# Designing a minibinder for an actinomycete ATP-binding domain-containing protein

How does a small helical protein grip a surface that is both greasy and positively charged? This site, on an ATP-binding domain-containing protein from Actinomycetes, mixes aromatic and aliphatic side chains with several arginines and a lysine. A binder has to cover the nonpolar patches without stranding those charges.

Target sequence: MRMRSLGGDGPEVTYVPCDLADTLERADDVVDGLLGDWRPEDIALLTTGSRHDEQVSRQDLLGQDGYWDTFWDEDQVFYGHVLGFKGLERKVVVLAANESGERERSRERLYVGLSRATDKLVVVGPPDLVTAIGGPEVAKRLGIDEALRQKN

Starting binder: SSESEDKRRLAEFMDRLFEEDPGIDSEEAFEAFFDFLDEIGITVEDPDFFSLLDLFEERWYPHWLRRNQ

The binder has 69 residues and meets the target through helix 2, helix 3 and the loop between them. Every structure here, and every gain, loss or tie, is a computed estimate rather than a measurement. Each mutant is built on, and compared with, the best design so far, called the baseline. All mutations are in the binder.

## Phe34Tyr

Q: What does adding a hydroxyl through Phe34Tyr do?

A: The mutant ranks far worse. Phe34, on helix 2, nestles among target residues Leu83, Arg105, Glu108 and Val112. With tyrosine, no binding mode can be modelled reliably. One inference is that this niche has no room or partner for a hydroxyl.

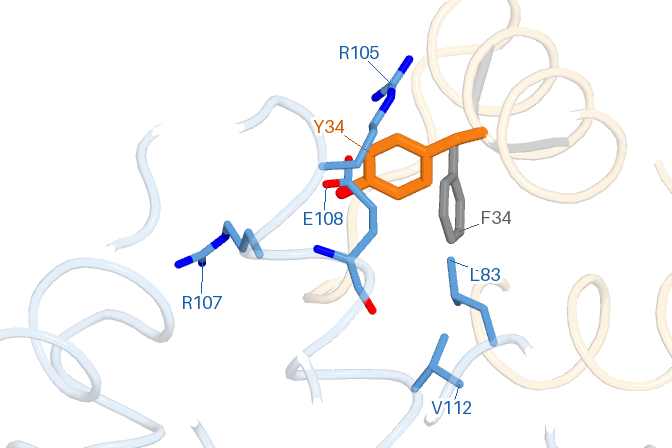
Phe34Tyr, overlaid on the baseline pose near target Leu83, Arg105, Glu108 and Val112, with the old side chain gray, the new one orange and target residues blue. Each close-up shows one of several predicted models, with close polar atoms joined by dashes; the description keeps to bonds found in a majority of the models.

## Asp6Arg/Phe50Tyr

Q: How does Asp6Arg/Phe50Tyr compare with the start?

A: Predicted affinity rises, making this the new baseline. On helix 3, Tyr50 keeps phenylalanine's packing against target Tyr111 and Ser115, trades target Met3 and Arg4 for Arg2, and adds a hydrogen bond to the Tyr111 backbone. Binder Asp54 switches its salt bridge from target Arg4 to Arg2. Position 6, on helix 1, has no lasting contact either way, so Tyr50 is the likelier cause, though it is not tested alone.

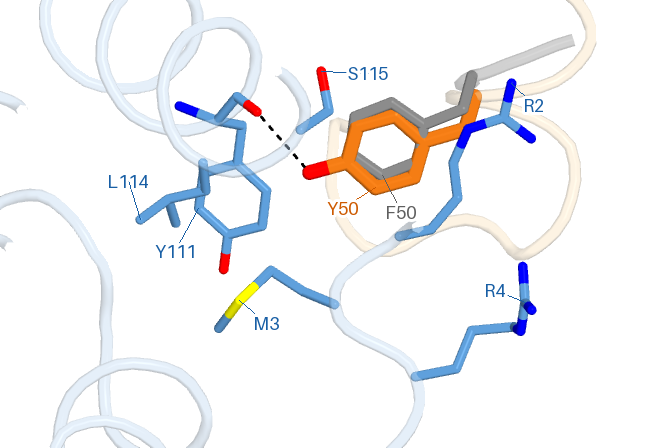
Phe50Tyr beside target Arg2, Met3, Arg4, Tyr111 and Ser115.

## Ser26Asn/Asp38Tyr/Tyr50Asp/Glu57Ser

Q: What follows from Ser26Asn/Asp38Tyr/Tyr50Asp/Glu57Ser?

A: Predicted affinity falls steeply, and the binder shifts on the target. Asp50 only grazes the surface that tyrosine covered. Tyr38 and Ser57 form hydrogen bonds, to target Glu108 and Arg116, but give up salt bridges to Arg105 and Arg116. Asn26 keeps serine's bond to the target's Leu83 backbone. The lost ring and the lost charge pairs may all contribute.

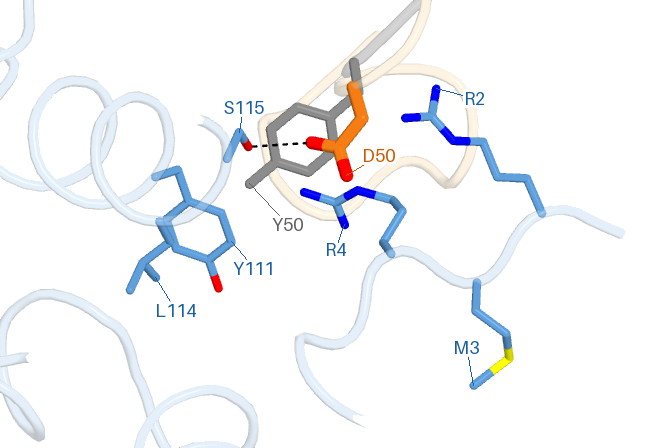
Tyr50Asp with target Arg2, Arg4, Tyr111 and Ser115.

## Glu27Arg/Phe30Met/Val44Phe/Glu45Asp

Q: Where does Glu27Arg/Phe30Met/Val44Phe/Glu45Asp rank?

A: It ranks far worse, with no dependable pose to inspect. In the baseline, Glu27 brushes target Leu83 and Arg103, and Phe30 rests on Leu83. In the loop, Val44 fits against target Arg107, Glu108 and Tyr111, while Glu45 pairs with Arg107. Crowding at 44 and repulsion at 27 are plausible but unproven explanations.

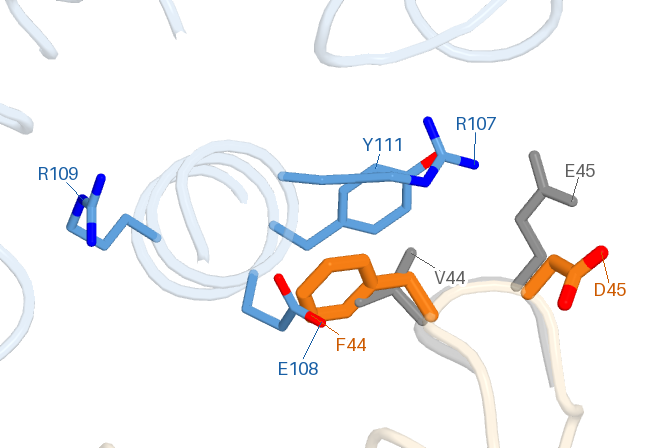
Val44Phe and Glu45Asp, overlaid on the baseline pose near target Arg107, Glu108 and Tyr111.

## Asp35Asn/Glu45Lys/Tyr50Leu/Glu57Asp

Q: How does the binder respond to Asp35Asn/Glu45Lys/Tyr50Leu/Glu57Asp?

A: Its predicted affinity is much lower. Lys45 puts a positive charge beside target Arg107, where glutamate made a salt bridge. Asn35 reduces the salt bridge with target Arg105 to a hydrogen bond. Leu50 leaves target Tyr111 and Ser115 for Arg4. Only Asp57 preserves its predecessor's contacts.

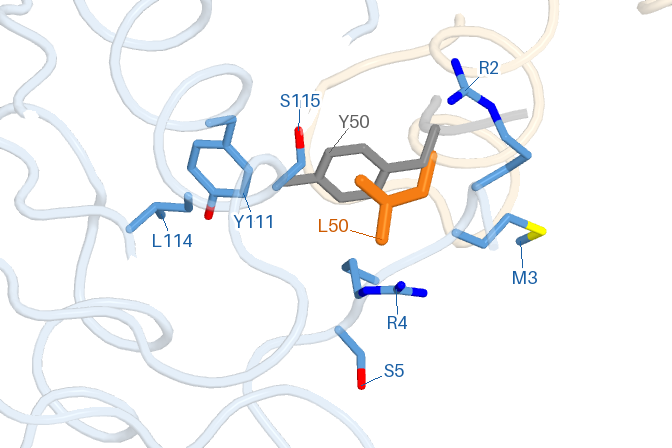
Tyr50Leu near target Arg4, Tyr111 and Ser115.

## Glu57Asp

Q: What does Glu57Asp do by itself?

A: The ranking is essentially unchanged, and the baseline stays. The shorter acid on helix 3 still lies against target Gly87 and pairs with Arg116. This suggests that the previous mutant's loss comes from its other mutations.

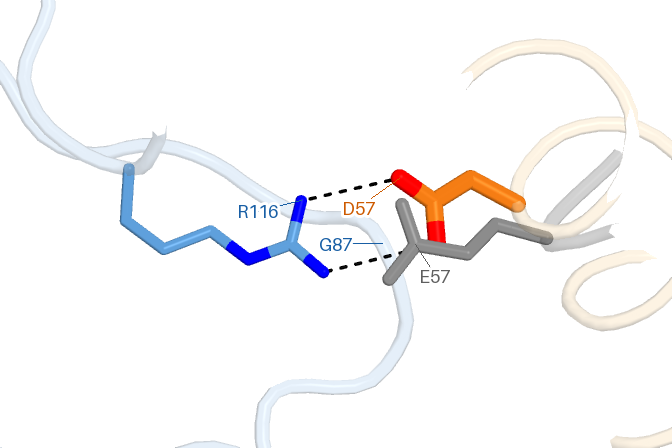
Glu57Asp with target Gly87 and Arg116.

## Tyr50Gly

Q: What happens when Tyr50Gly removes the side chain?

A: Predicted affinity falls. The packing against target Arg2, Tyr111 and Ser115 disappears, along with the hydrogen bond to Tyr111 and binder Asp54's salt bridge to Arg2. This single mutation shows that Tyr50 matters in the model, although glycine may also loosen the helix.

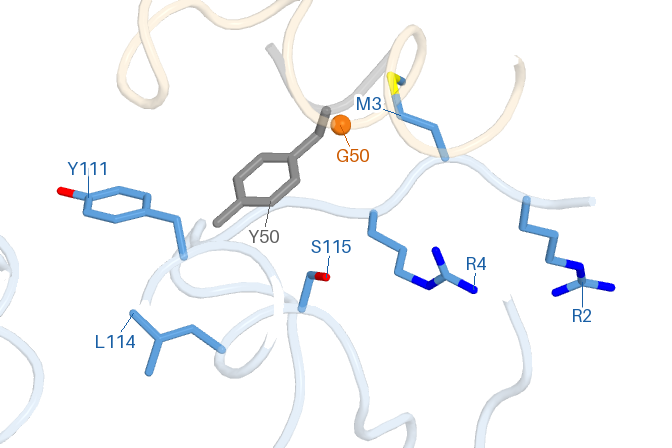
Tyr50Gly near target Arg2, Tyr111 and Ser115.

## Phe30Ser

Q: What is the effect of Phe30Ser on helix 2?

A: This mutant ranks worse. Serine still touches target Leu83 but offers much less nonpolar surface than a ring. Binder Ser26 also loses its hydrogen bond to the Leu83 backbone, and binder Phe49 leaves target Tyr111, so Phe30 may help seat its neighbours.

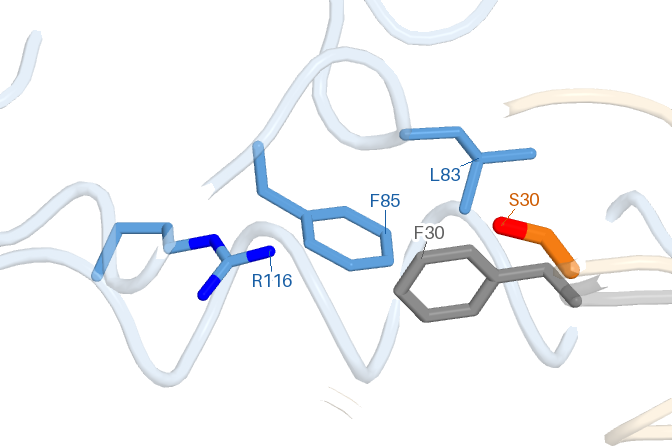
Phe30Ser beside target Leu83, Phe85 and Arg116.

## Phe56Ser

Q: And what is the effect of Phe56Ser on helix 3?

A: Predicted affinity is higher, and the mutant becomes the baseline. Phe56 has no persistent target contact, whereas Ser56 hydrogen-bonds to target Lys86. The binder resettles: Ser26 bonds to the Lys86 backbone and Glu27 forms a backbone-to-backbone bond with target Leu83, while binder Leu53, Tyr61 and Trp64 give up some packing. Removing the ring may permit a closer fit around the target's Lys86 loop.

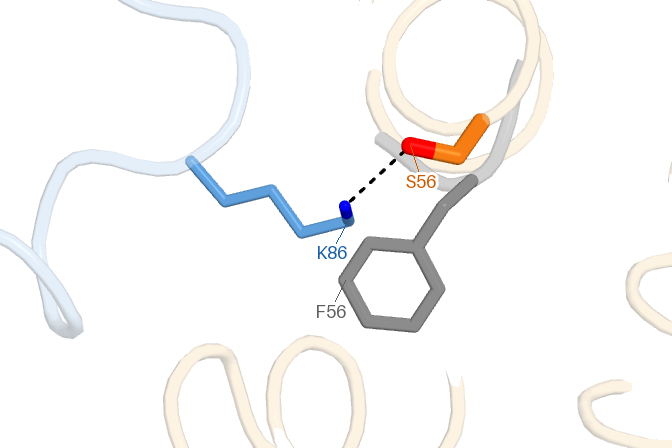
Phe56Ser with target Lys86.

## Phe30Ser/Ser51Asp

Q: How does Phe30Ser/Ser51Asp fare on this baseline?

A: It ranks worse. Phe30 now spans target Leu83, Lys86 and Val112, of which serine reaches only Leu83. The backbone bonds just gained by binder Ser26 and Glu27 are lost. Position 51, on helix 3, stays clear of the target.

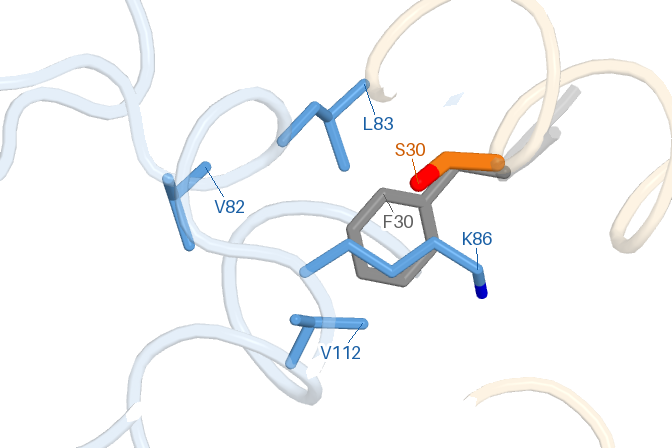
Phe30Ser among target Val82, Leu83, Lys86 and Val112.

## Phe30Ser with Ser51 retained

Q: What does Phe30Ser do here without Ser51Asp?

A: Again, predicted affinity is lower. The same packing and backbone bonds disappear, and binder Leu53's return to target Val112 evidently does not compensate. Phe30Ser is therefore enough to cause a loss without Asp51.

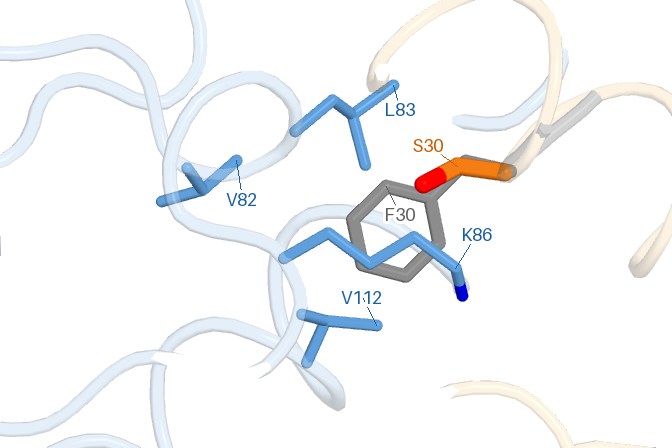
Phe30Ser alone, with target Val82, Leu83, Lys86 and Val112.

## Phe30Ser/Glu31Tyr/Phe49Trp/Glu57Asp

Q: What comes of combining Phe30Ser/Glu31Tyr/Phe49Trp/Glu57Asp?

A: The combination ranks better, and all four mutations enter the baseline. Ser30 sheds contacts as before. Next door, Tyr31 exchanges glutamate's salt bridge to target Arg105 for packing on Leu83 and Arg105 and a hydrogen bond to Arg109. Trp49 presents a larger ring to target Tyr111. Asp57 keeps its links to target Gly87 and Arg116 and adds a salt bridge to Lys86. Tyr31 may make up for the ring lost at 30, but no single mutation can be credited.

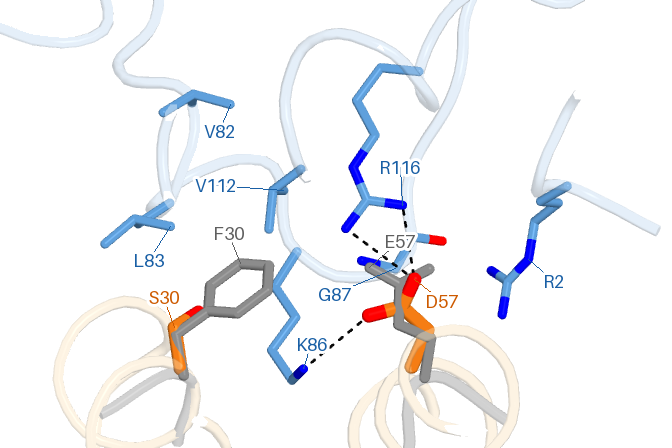
Glu57Asp and Phe30Ser near target Leu83, Lys86, Gly87, Val112 and Arg116.

## Tyr31Ser/Tyr50Asn

Q: What does Tyr31Ser/Tyr50Asn do to the interface?

A: Predicted affinity falls sharply. Neither replacement holds on to the target, so Tyr31's contacts with target Leu83, Arg105 and Arg109 vanish together with Tyr50's on Tyr111 and Ser115. Serine and asparagine can form hydrogen bonds, but here they apparently lack the reach.

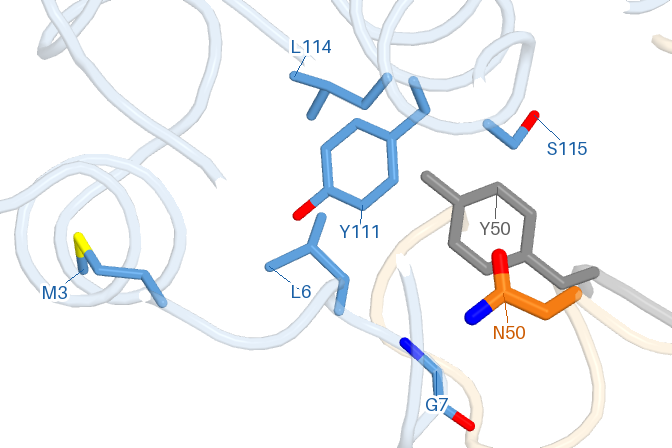
Tyr50Asn near target Tyr111, Leu114 and Ser115.

## Met14Glu/Ala29Gln/Ser56Glu/Trp60Tyr

Q: How does Met14Glu/Ala29Gln/Ser56Glu/Trp60Tyr perform?

A: It ranks far worse. Glu56 gains a salt bridge to target Lys86, and Gln29 touches that lysine as alanine did. However, Tyr60 loses tryptophan's packing and backbone hydrogen bond there, and Glu14 loses methionine's faint contact. Binder Trp64 also leaves target Phe71 and Trp72. The new charge pair seems unable to offset the lost aromatic contacts.

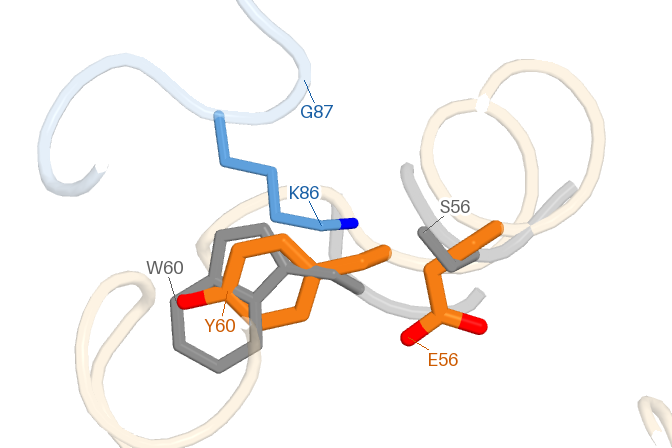
Ser56Glu and Trp60Tyr beside target Lys86 and Gly87.

## Glu45Arg/Tyr50Trp/Ser51Met/Asp57Asn

Q: What is the result of Glu45Arg/Tyr50Trp/Ser51Met/Asp57Asn?

A: Predicted affinity is far lower. Arg45 faces target Arg107, turning attraction into likely repulsion. Neutral Asn57 still hydrogen-bonds to target Lys86 but cannot form aspartate's salt bridges. Trp50 keeps packing on target Tyr111, yet loses the backbone hydrogen bond and the Ser115 contact. Met51 stays off the interface. The shares of the loss cannot be separated.

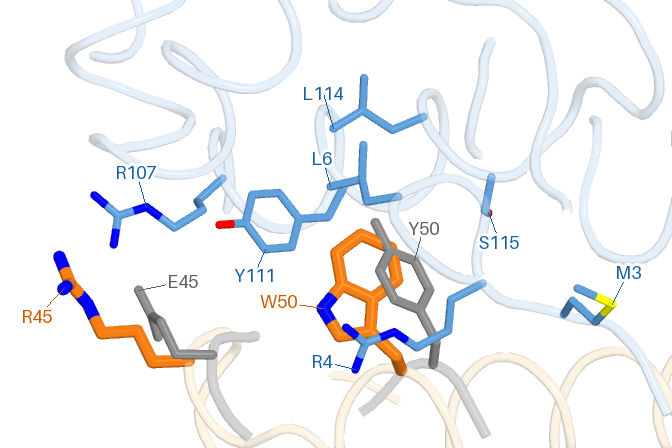
Tyr50Trp and Glu45Arg with target Arg107, Tyr111 and Ser115.

## Ser26Leu/Glu27Gln/Tyr31Ile/Tyr50Ser

Q: Where does Ser26Leu/Glu27Gln/Tyr31Ile/Tyr50Ser stand against the baseline?

A: It ranks far worse. Ile31 only skims target Leu83 and Arg105 and cannot bond to Arg109, while Ser50 loses touch with the target. Leu26 loosens serine's contact with target Gly84, and Gln27 stays on Leu83. Losing the same tyrosines again accompanies a large drop, which suggests that they carry much of the interface.

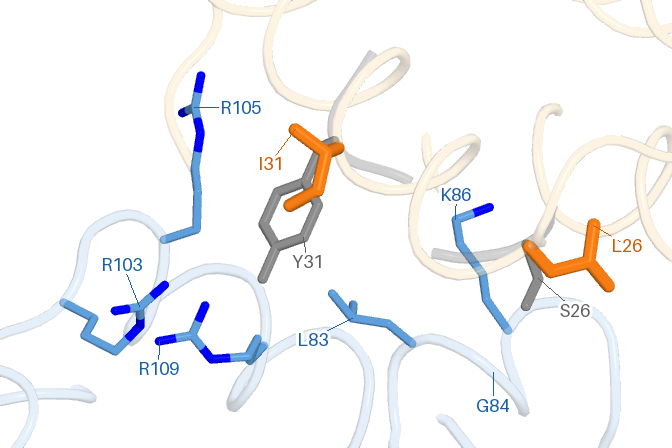
Tyr31Ile and Ser26Leu near target Leu83, Gly84, Arg105 and Arg109.

## Asp38Asn

Q: What happens when Asp38Asn removes a charge from helix 2?

A: Predicted affinity holds about level, so Asp38 stays. Its salt bridge to target Arg105 gives way to glancing contact with Arg105 and Glu108. Binder Asp35 also pairs with Arg105, which may make this bridge dispensable.

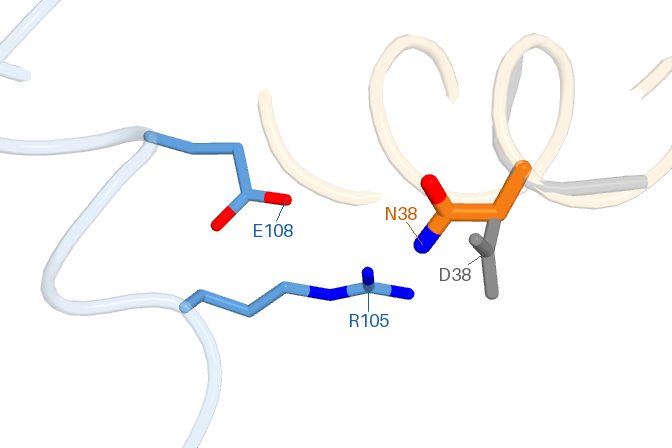
Asp38Asn with target Arg105 and Glu108.

## Glu58Asp

Q: Does Glu58Asp change the ranking?

A: The mutant ranks about the same and is not carried forward. Neither acid at this helix 3 position engages the target consistently, and the charge is conserved.

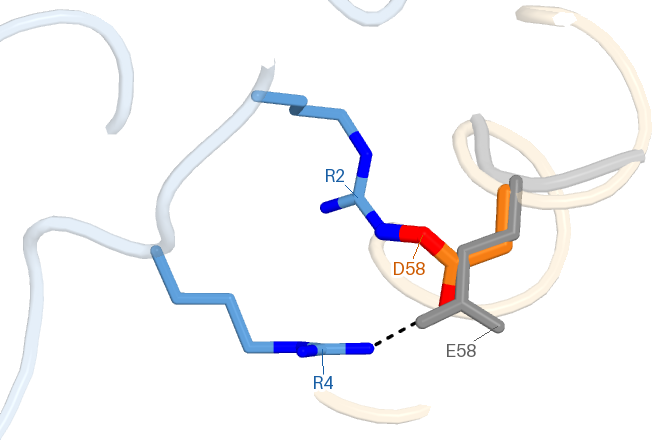
Glu58Asp with target Arg2 and Arg4.

## The resulting design

The best design carries Asp6Arg/Phe30Ser/Glu31Tyr/Phe49Trp/Phe50Tyr/Phe56Ser/Glu57Asp. It ranks far better than the start, and its interface is predicted with confidence.

Final binder: SSESERKRRLAEFMDRLFEEDPGIDSEEASYAFFDFLDEIGITVEDPDWYSLLDLSDERWYPHWLRRNQ

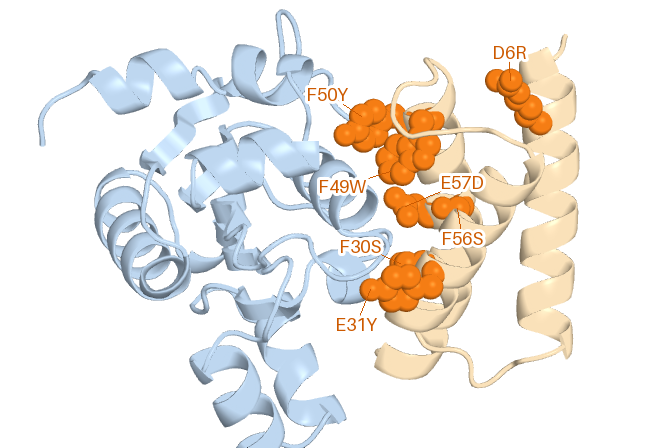
The whole final complex, with the target pale blue, the binder pale orange and side chains that differ from the start as orange spheres.

## What this target wants from a binder

The predictions favor aromatic side chains that fit their particular niches. Binder position 34 prefers phenylalanine to tyrosine against target Leu83 and Val112. Position 50 suits tyrosine, which covers target Tyr111 and Ser115 and bonds to the backbone; every mutant replacing it ranks worse. A ring near target Leu83 also appears useful: Phe30 outranks serine in isolation, and Ser30 is retained only in a combination that includes Tyr31. Binder Trp49, Trp60 and Trp64 cover target Tyr111, Lys86 and the Trp68/Phe71/Trp72 patch respectively, though none is tested alone.

Around this packing, the predictions favor acids facing the target's positive charges: Asp35 at Arg105, Glu45 at Arg107, Asp54 at Arg2, and an acid at 57 beside Arg116. Much of that evidence comes from combined mutations, and the charge at 38 appears optional. Small, polar serine is preferred to phenylalanine at 56, beside target Lys86.

The models argue against a hydroxyl on the ring at 34, small replacements for Tyr31 or Tyr50 and, less certainly, a positive charge at 45 or extra bulk at 44.